# Redesigning a minibinder against RNA 2',3'-cyclic phosphodiesterase

The target is an RNA 2',3'-cyclic phosphodiesterase from Alphaproteobacteria. The site spans strands and loops rich in basic side chains, interspersed with aromatic and acidic ones.

Target sequence: MLRLFVALELDPALCAILRTPRSDVEGAHWQRDDQLHLTLAFIGEVAHPLMREIEGELARVHFDPFDLALSGVGAFGRPGQPRVLWAGVENPTPILHLHEKIARAMERMGVAIDQRKFKPHVTLARFRRGAYARVGDWLSRHGHLVSPPQRVDHFTLFSSHRTDEGCFYRAEARFGRAIDLPAADVDPDDMEDHGDGFRPGFILEPQRSW

Starting minibinder, 72 residues: MSELDLEVYKDGDEWIIAFIGVAKNEYKKALEQYEYYKKELAKKGIKIDKFEVENGNNNVYTKEEVEKILSQ

The two are predicted to dock like this:
């Protein structure tokens, strides 16, 4: 059994920018660089046979490459009791579209994806539940966070593994590079012909976990 | 049969069970585990006041919101 999620990886340049707001909030547990990501869909616990089917369906998701740029910061939680500090994105529309396509691909397999209140963001820090903390100065100081664009041309299936130092994420597979599409495997959510010879397929990392 | 990650914490005068990193297909399991732990803690004199679910994208739902999601 593996706990799976689909996400965008961040380039080292964006990770370097996300270190700037780190370490000036009491009680914050900051994410390591290898924990930084933008979640597209949380799948949860799956057995090996279903994971193989998920990989197959994700390989059929087509999207046009787009730019990801960081824009601003925020917090989730209640006043005085934050849960999460996060970085936002500029122009979330391509990310929302990709999220919807992935969710539909998973729904076709009977894997329910929670699409409610989906807000693209990068988690920077977490707080212990019930802890009191002040984040107003942090929000004000870093509210103008921006980055150069990162070109997004793939998305990644991750497995999540709990450790004493937080979660460890293993990249199980990557999807979205130009690969010939078998003629019978057209993404139902993308009825427009891509026309230019771009064809989705499987992009698998050398270190598959199973 | 694996148990969901959870925390039990106090917010003001209220005791809360929060289930963490929950996929949508686990929302029903979270409700079932909530009722189980609520009963077990009540036997020990601890009254649980609230249920929370945090999904994998940092959204938090109340018990009523989860029940509404599952009824659709």
């Amino acid at each position: 059994m593996l706990r799976l999620f689909v996400a965008l990886e961040l380039d080292p340049a964006l990770c370097a920018i996300l270190r700037t707001p780190r370490s000036d909030v009491e009680g914050a547990h900051w994410q390591r660089d290898d924990q930084l990501h933008l979640t597209l869909a949380f799948i949860g616990e799956v057995a090996h046979p279903l994971m193989r089917e998920i990989e197959g369906e994700l390989a059929r998701v087509h999207f046009d490459p787009f730019d990801l740029a960081l824009s601003g910061v925020g917090a989730f939680g209640r006043p005085g009791q934050p849960r999460v500090l996060w970085a936002g994105v500029e122009n979330p529309t391509p990310i929302l579209h990709l999220h919807e396509k992935i969710a539909r691909a998973m729904e076709r397999m009977g894997v329910a994806i929670d699409q409610r209140k989906f807000k693209p963001h990068v988690t920077l820090a977490r707080f212990r539940r019930g802890a009191y903390a002040r984040v107003g100065d942090w929000l004000s100081r870093h509210g103008h966070l921006v980055s150069p664009p990162q070109r997004v041309d793939h998305f990644t299936l991750f497995s999540s593994h709990r450790t004493d130092e937080g979660c460890f994420y293993r990249a199980e597979a990557r999807f979205g590079r130009a690969i010939d599409l078998p003629a019978a495997d057209v993404d139902p959510d993308d009825m427009e012909d891509h026309g230019d010879g771009f064809r989705p397929g499987f992009i698998l990392e050398p270190q598959r976990s199973w | 049969m694996s148990e969901l990650d959870l925390e039990v914490y106090k917010d003001g005068d209220e005791w809360i069970i929060a289930f963490i990193g929950v996929a949508k297909n686990e929302y029903k399991k979270a409700l079932e585990q909530y009722e189980y732990y609520k009963k077990e803690l009540a036997k020990k004199g601890i009254k649980i006041d609230k249920f929370e679910v945090e999904n994998g994208n940092n959204n938090v739902y109340t018990k009523e919101e989860v029940e509404k999601i599952l009824s659709q």

All structures and substitution effects here are computed predictions, not measurements. Each mutant is made from, and compared with, the baseline, meaning the best binder design so far.

## Glu54Asp

Binder Glu54, on the third strand, forms salt bridges with target Arg83, Arg126 and Arg129. According to the prediction, Glu54Asp makes the binder worse at holding the target.

Aspartate still pairs with target Arg83 and Arg129 but not Arg126, and binder Asn58 loses its hydrogen bonds to target Thr123 and Arg126. The charge is unchanged, so shorter reach is the likely problem. Glu54 stays.

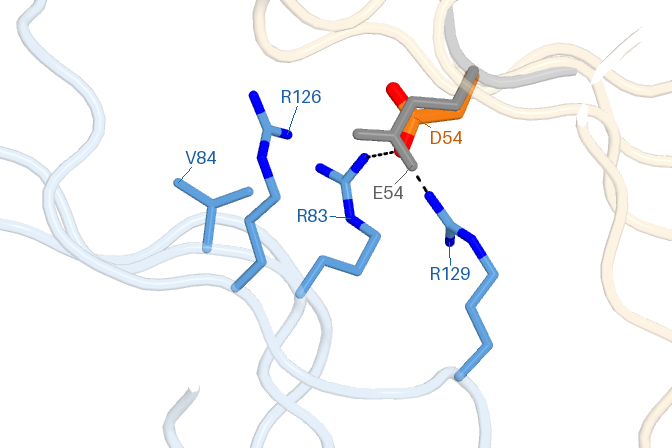
Glu54Asp beside target Arg83, Arg126 and Arg129, with the old side chain gray, the new one orange and target residues blue. In every panel, a dashed line is a polar contact in that particular model; a bond that most other predictions lack is treated as absent in the text.

## Asn59Gln

Binder Asn59, in the loop after the third strand, rests against target Lys117 and hydrogen-bonds to its backbone. If the binder is given Asn59Gln, it will likely bind the target about as well as before.

The longer amide adds a hydrogen bond to the backbone of target Arg116, perhaps offset by the cost of ordering a more flexible side chain. The baseline is unchanged.

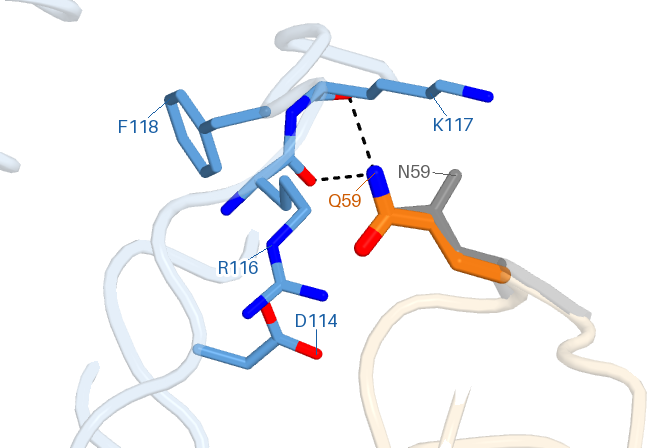
Asn59Gln with target Arg116, Lys117 and Phe118.

## Lys24Leu

Binder Lys24, in the loop before the first helix, lies against target Ala112, Ile113 and Asp114. In the Lys24Leu mutant, the predicted interaction with the target is strengthened.

Leucine touches the same residues. Lysine makes no salt bridge here despite the nearby aspartate, so a nonpolar side chain probably supplies the packing without the cost of partly burying a charge. This mutant becomes the baseline.

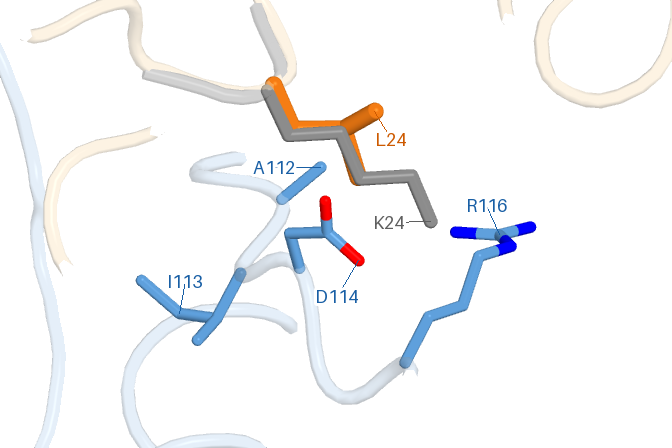
Lys24Leu with target Ala112, Ile113 and Asp114.

## Ala23Gln and Leu24Ile

In that loop, binder Ala23 touches target Phe42, while Leu24 covers target Ala112 through Asp114. According to the prediction, Ala23Gln with Leu24Ile makes the binder much worse at holding the target.

Gln23 hydrogen-bonds to the backbone of target Phe42 and Ile43, but Ile24 misses target Ile113, and binder Glu26 loses its salt bridge to target Arg3. Isoleucine's branching near the backbone may fit poorly, though this pair cannot separate the causes. Neither substitution is kept.

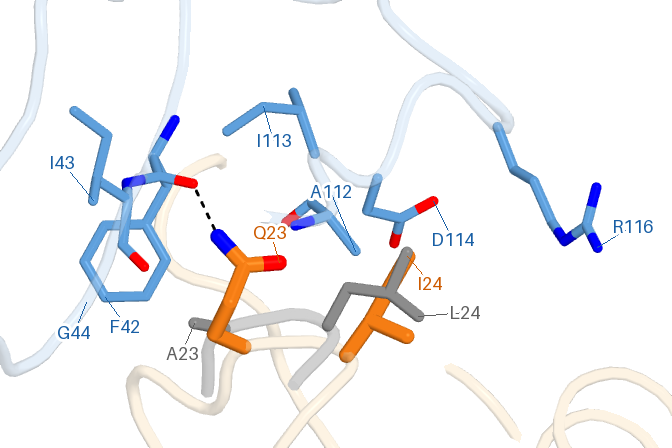
Ala23Gln and Leu24Ile with target Phe42, Ile43, Ala112, Ile113 and Asp114.

## Gly56Asp

Binder loop residue Gly56 only grazes target Thr39 and Phe42. If the binder is given Gly56Asp, it will likely bind the target far worse.

Aspartate presses against target Phe42, and binder Asn58 loses its hydrogen bonds to target Thr123 and Arg126. A carboxylate is a poor partner for a nonpolar ring, and adding a side chain may distort the loop. Gly56 stays.

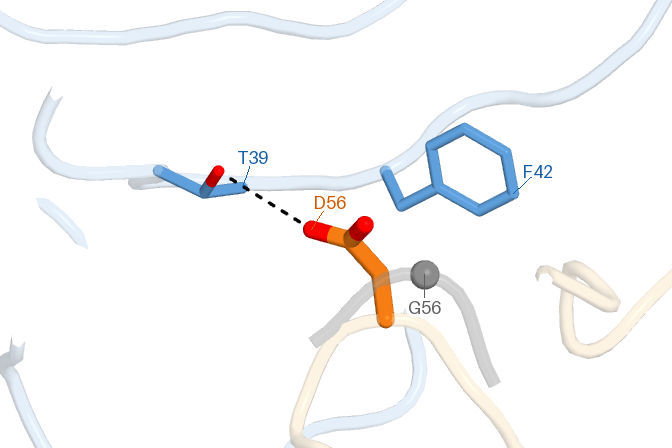
Gly56Asp with target Thr39 and Phe42.

## Glu26Arg and Asn59Ala

Binder loop residue Glu26 pairs with target Arg3 but sits near the like charge of target Glu45. Binder Asn59 now hydrogen-bonds to the backbone of target Arg116 and Lys117. In the mutant with Glu26Arg and Asn59Ala, the modelled interaction is strengthened.

Arg26 only brushes target Glu45, and Ala59 retains contact with target Lys117. Binder Val60 gains a backbone hydrogen bond to that lysine and binder Tyr61 settles against target Arg116, although binder Glu54 loses its bridges to target Arg83 and Arg129. Relieved repulsion, a better-seated loop or both could explain the gain. Both substitutions enter the baseline.

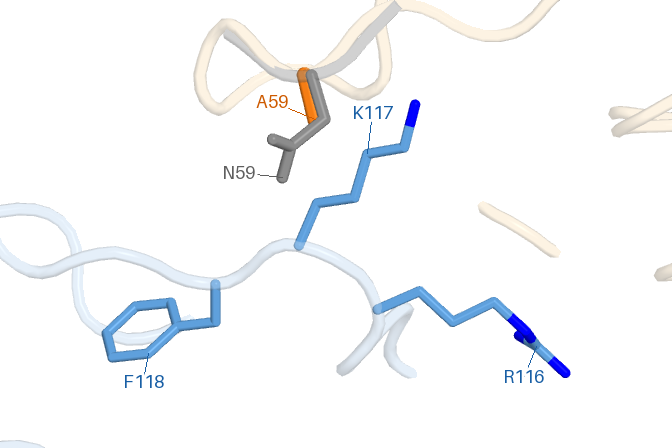
Asn59Ala with target Arg116, Lys117 and Phe118.

## Glu54His

In this baseline, binder Glu54 makes only glancing contact with target Arg129. According to the prediction, Glu54His makes the binder much worse at holding the target.

Histidine finds no stable partner, and the binder shifts on the target. The old contact hardly explains so large a loss, but glutamate may attract the target's arginine cluster even without fixed salt bridges. Glu54 is retained.

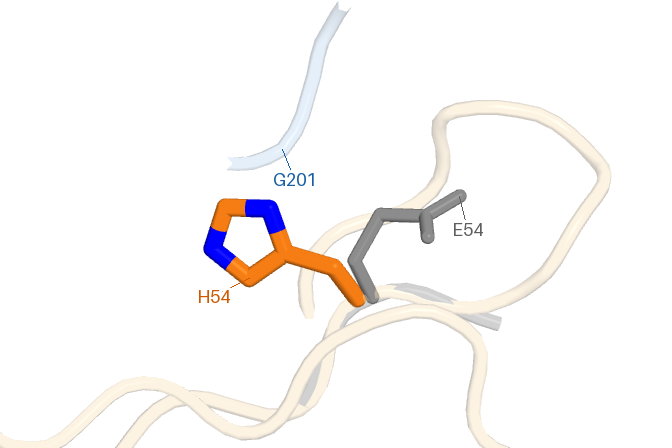
Glu54His with target Gly201, the old binder superimposed on the new pose.

## Ala23Gln

Binder Ala23 still touches target Phe42, and this time its neighbor Leu24 is left alone. If the binder is given Ala23Gln, it will likely bind the target much as before.

Glutamine reaches target Gly44 and hydrogen-bonds to the backbone of target Glu45, apparently an even trade. This casts suspicion on Leu24Ile in the earlier pair, although the baseline has since changed. Ala23 stays.

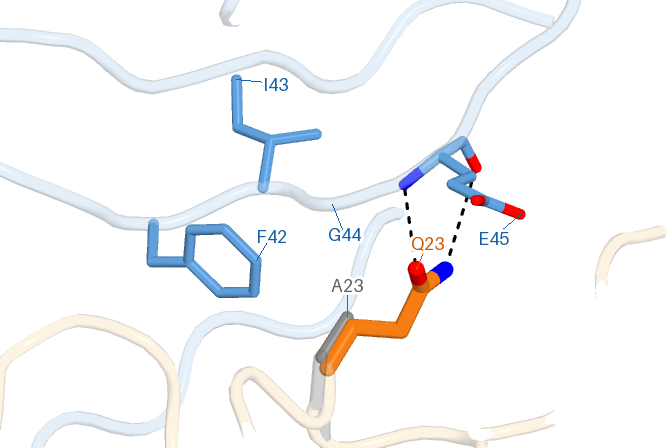
Ala23Gln with target Phe42, Gly44 and Glu45.

## Tyr27Lys and Asn58Tyr

Binder Tyr27, on the first helix, hydrogen-bonds to target Asp114. Binder loop residue Asn58 nestles against target Phe76 and Val84 and hydrogen-bonds to target Arg83, His121, Thr123 and Arg126. In the mutant with Tyr27Lys and Asn58Tyr, the predicted interaction is greatly weakened.

Lys27 forms a salt bridge with target Asp114, which loses its bond to binder Asn55. Tyr58 keeps the packing but hydrogen-bonds only to target Arg126. The bulky ring probably cannot reproduce asparagine's polar network, though either substitution may contribute. Both are dropped.

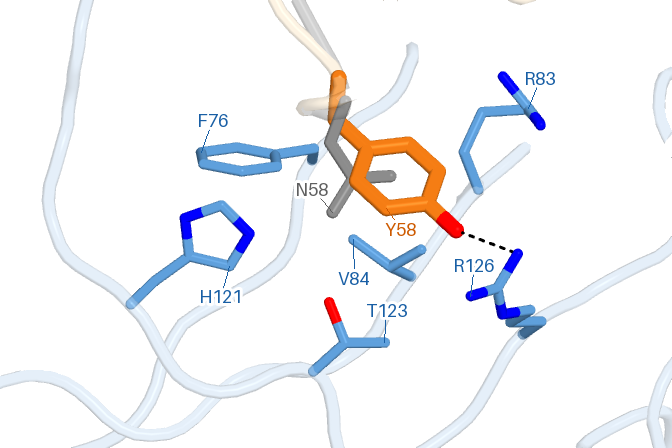
Asn58Tyr with target Phe76, Val84, His121, Thr123 and Arg126.

## Tyr61Asn and Ile69Tyr

Binder loop residue Tyr61 lies across target Asp114, Arg116 and Lys117, hydrogen-bonding to the aspartate and the arginine's backbone. Binder Ile69, on the second helix, touches the same arginine. According to the prediction, Tyr61Asn with Ile69Tyr leaves the binder far worse at holding the target.

Asn61 touches only target Lys117, and Tyr69 just skims target Ala112. Salt bridges appear elsewhere, but seemingly cannot replace the lost grip on this target loop. The baseline stands.

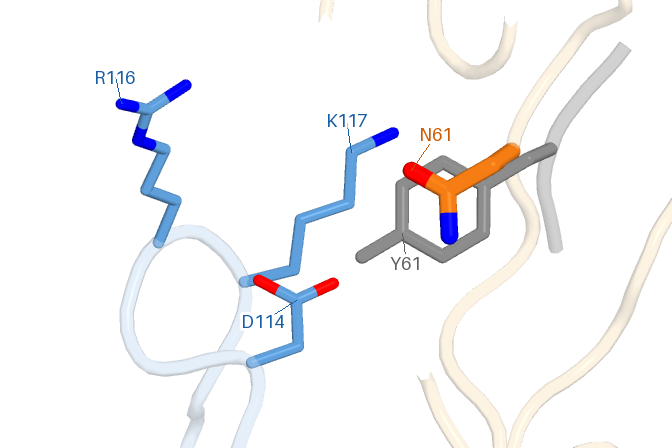
Tyr61Asn with target Asp114, Arg116 and Lys117.

## Ala59Asp and Tyr61Phe

Binder Ala59 touches target Lys117, while binder Tyr61 offers that target loop both a ring and a hydroxyl. If the binder is given Ala59Asp and Tyr61Phe, it will likely bind the target worse.

Phe61 preserves the packing but loses the hydrogen bonds to target Asp114 and Arg116. Asp59 touches target Lys117 without forming a salt bridge. The missing hydroxyl, the unpaired charge or both may be responsible. Neither substitution is kept.

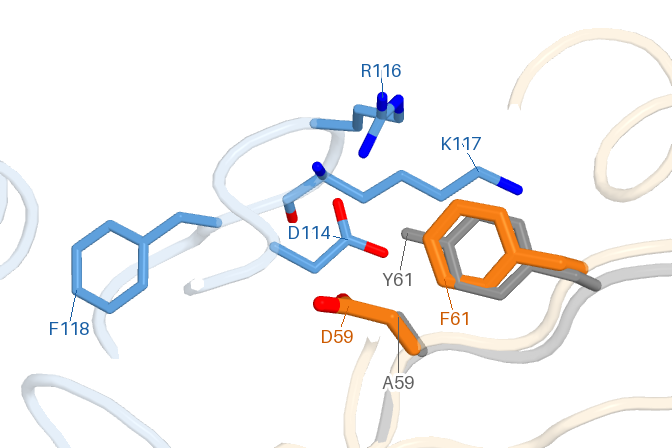
Ala59Asp and Tyr61Phe with target Asp114, Arg116, Lys117 and Phe118.

## Leu24Met and Tyr61Thr

Binder Leu24 rests on target Ala112 and Asp114, and binder Tyr61 spans target Asp114, Arg116 and Lys117. In the mutant with Leu24Met and Tyr61Thr, the computed interaction is sharply weakened.

Methionine keeps leucine's contacts, whereas threonine scarcely reaches the target. Binder Asn55 and Gln72 also lose their hydrogen bonds to target Asp114 and Arg116, respectively. Removing the ring seems the likelier cause, though it is not tested alone. Both substitutions are dropped.

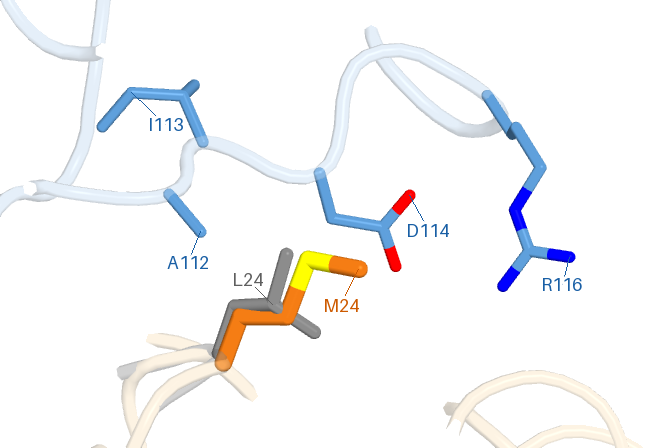
Leu24Met with target Ala112, Ile113 and Asp114.

## Ala23Ile

Binder Ala23 meets target Phe42 with only a methyl group for a side chain. According to the prediction, Ala23Ile makes the binder worse at holding the target.

Isoleucine touches the same ring and nothing is lost elsewhere, so the contacts do not explain the result. Since glutamine is tolerated on this baseline, branching may matter more than size. Ala23 stays.

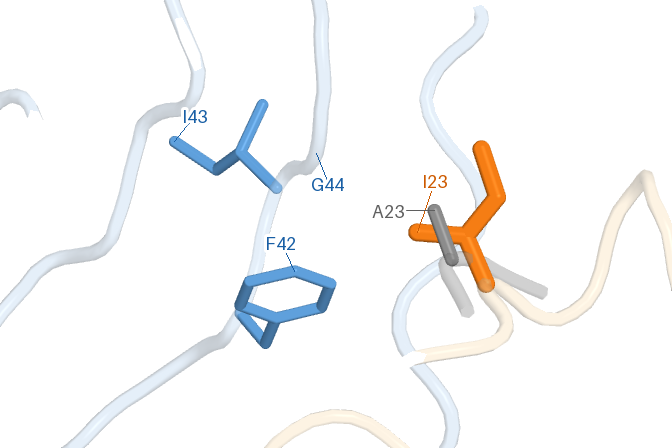
Ala23Ile with target Phe42, Ile43 and Gly44.

## Ala59Tyr and Tyr61Asn

Binder Ala59 and Tyr61 both touch target Lys117, with Tyr61 also engaging target Asp114 and Arg116. If the binder is given Ala59Tyr and Tyr61Asn, it will likely bind the target far worse.

Tyr59 lies against target Lys117 and Phe118 and hydrogen-bonds to the backbone of target Lys119. Asn61 keeps only a bond to target Asp114, and binder Asn55 and Gln72 again lose theirs. A ring at position 59 apparently cannot stand in for one at 61. The baseline is unchanged.

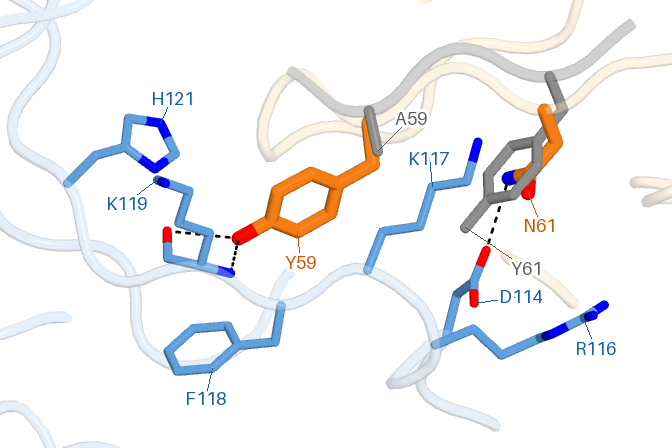
Ala59Tyr and Tyr61Asn with target Asp114, Arg116, Lys117, Phe118 and Lys119.

## Gly56Met

Binder Gly56 sits at the edge of contact with target Phe42. In the Gly56Met mutant, the predicted interaction is greatly weakened.

Methionine settles against that ring and no contacts are lost, leaving no obvious cause. Because acidic and nonpolar replacements both fare badly, the loop probably needs glycine's small size or backbone freedom. Gly56 stays.

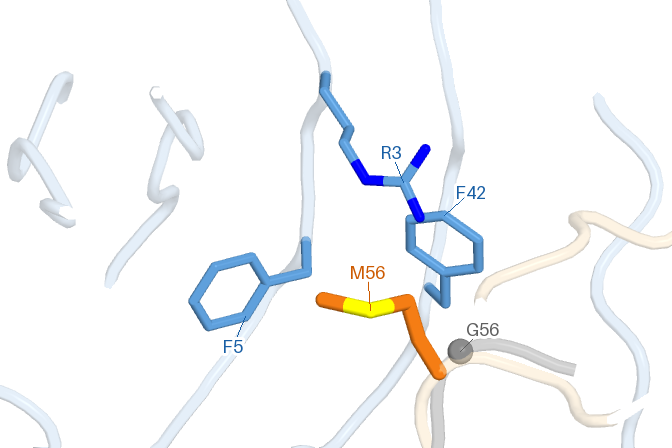
Gly56Met with target Arg3, Phe5 and Phe42.

## The final design: Lys24Leu, Glu26Arg and Asn59Ala

The best design carries these three substitutions. It is predicted to bind far better than the starting minibinder, and its interface is modelled with confidence.

Final sequence: MSELDLEVYKDGDEWIIAFIGVALNRYKKALEQYEYYKKELAKKGIKIDKFEVENGNNAVYTKEEVEKILSQ

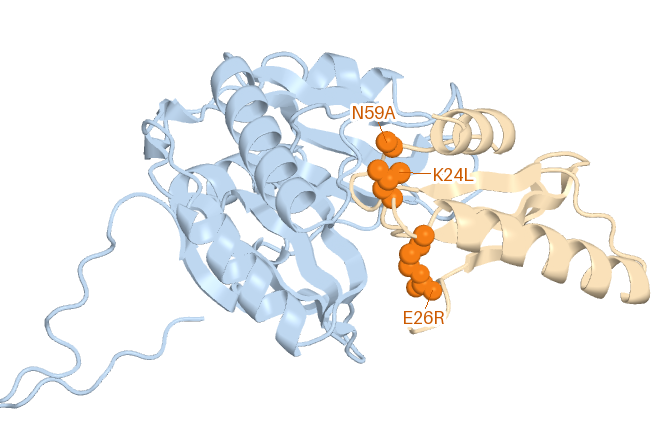
The final complex, with the target pale blue, the binder pale orange and the side chains from Lys24Leu, Glu26Arg and Asn59Ala as orange spheres.

## What this target wants from a binder

The predictions favor an interface built around binder Asn58, whose compact amide sits among target His121, Thr123 and Arg126, and binder Tyr61, whose ring and hydroxyl engage the target loop from Asp114 to Lys117. Every mutant replacing either fares worse, though each carries a second substitution. Binder Tyr27 and Asn55 add hydrogen bonds to target Asp114.

Elsewhere on the binder, the predictions favor nonpolar leucine at 24, glutamate at 54 near the target's arginines, and glycine at 56. Arginine at 26 and alanine at 59 are favored as a pair, and alanine suffices at 23.

They argue against shortening or neutralizing binder Glu54, adding a side chain at 56, placing isoleucine at 23, or giving up the contacts of Asn58 and Tyr61, even when new salt bridges form elsewhere.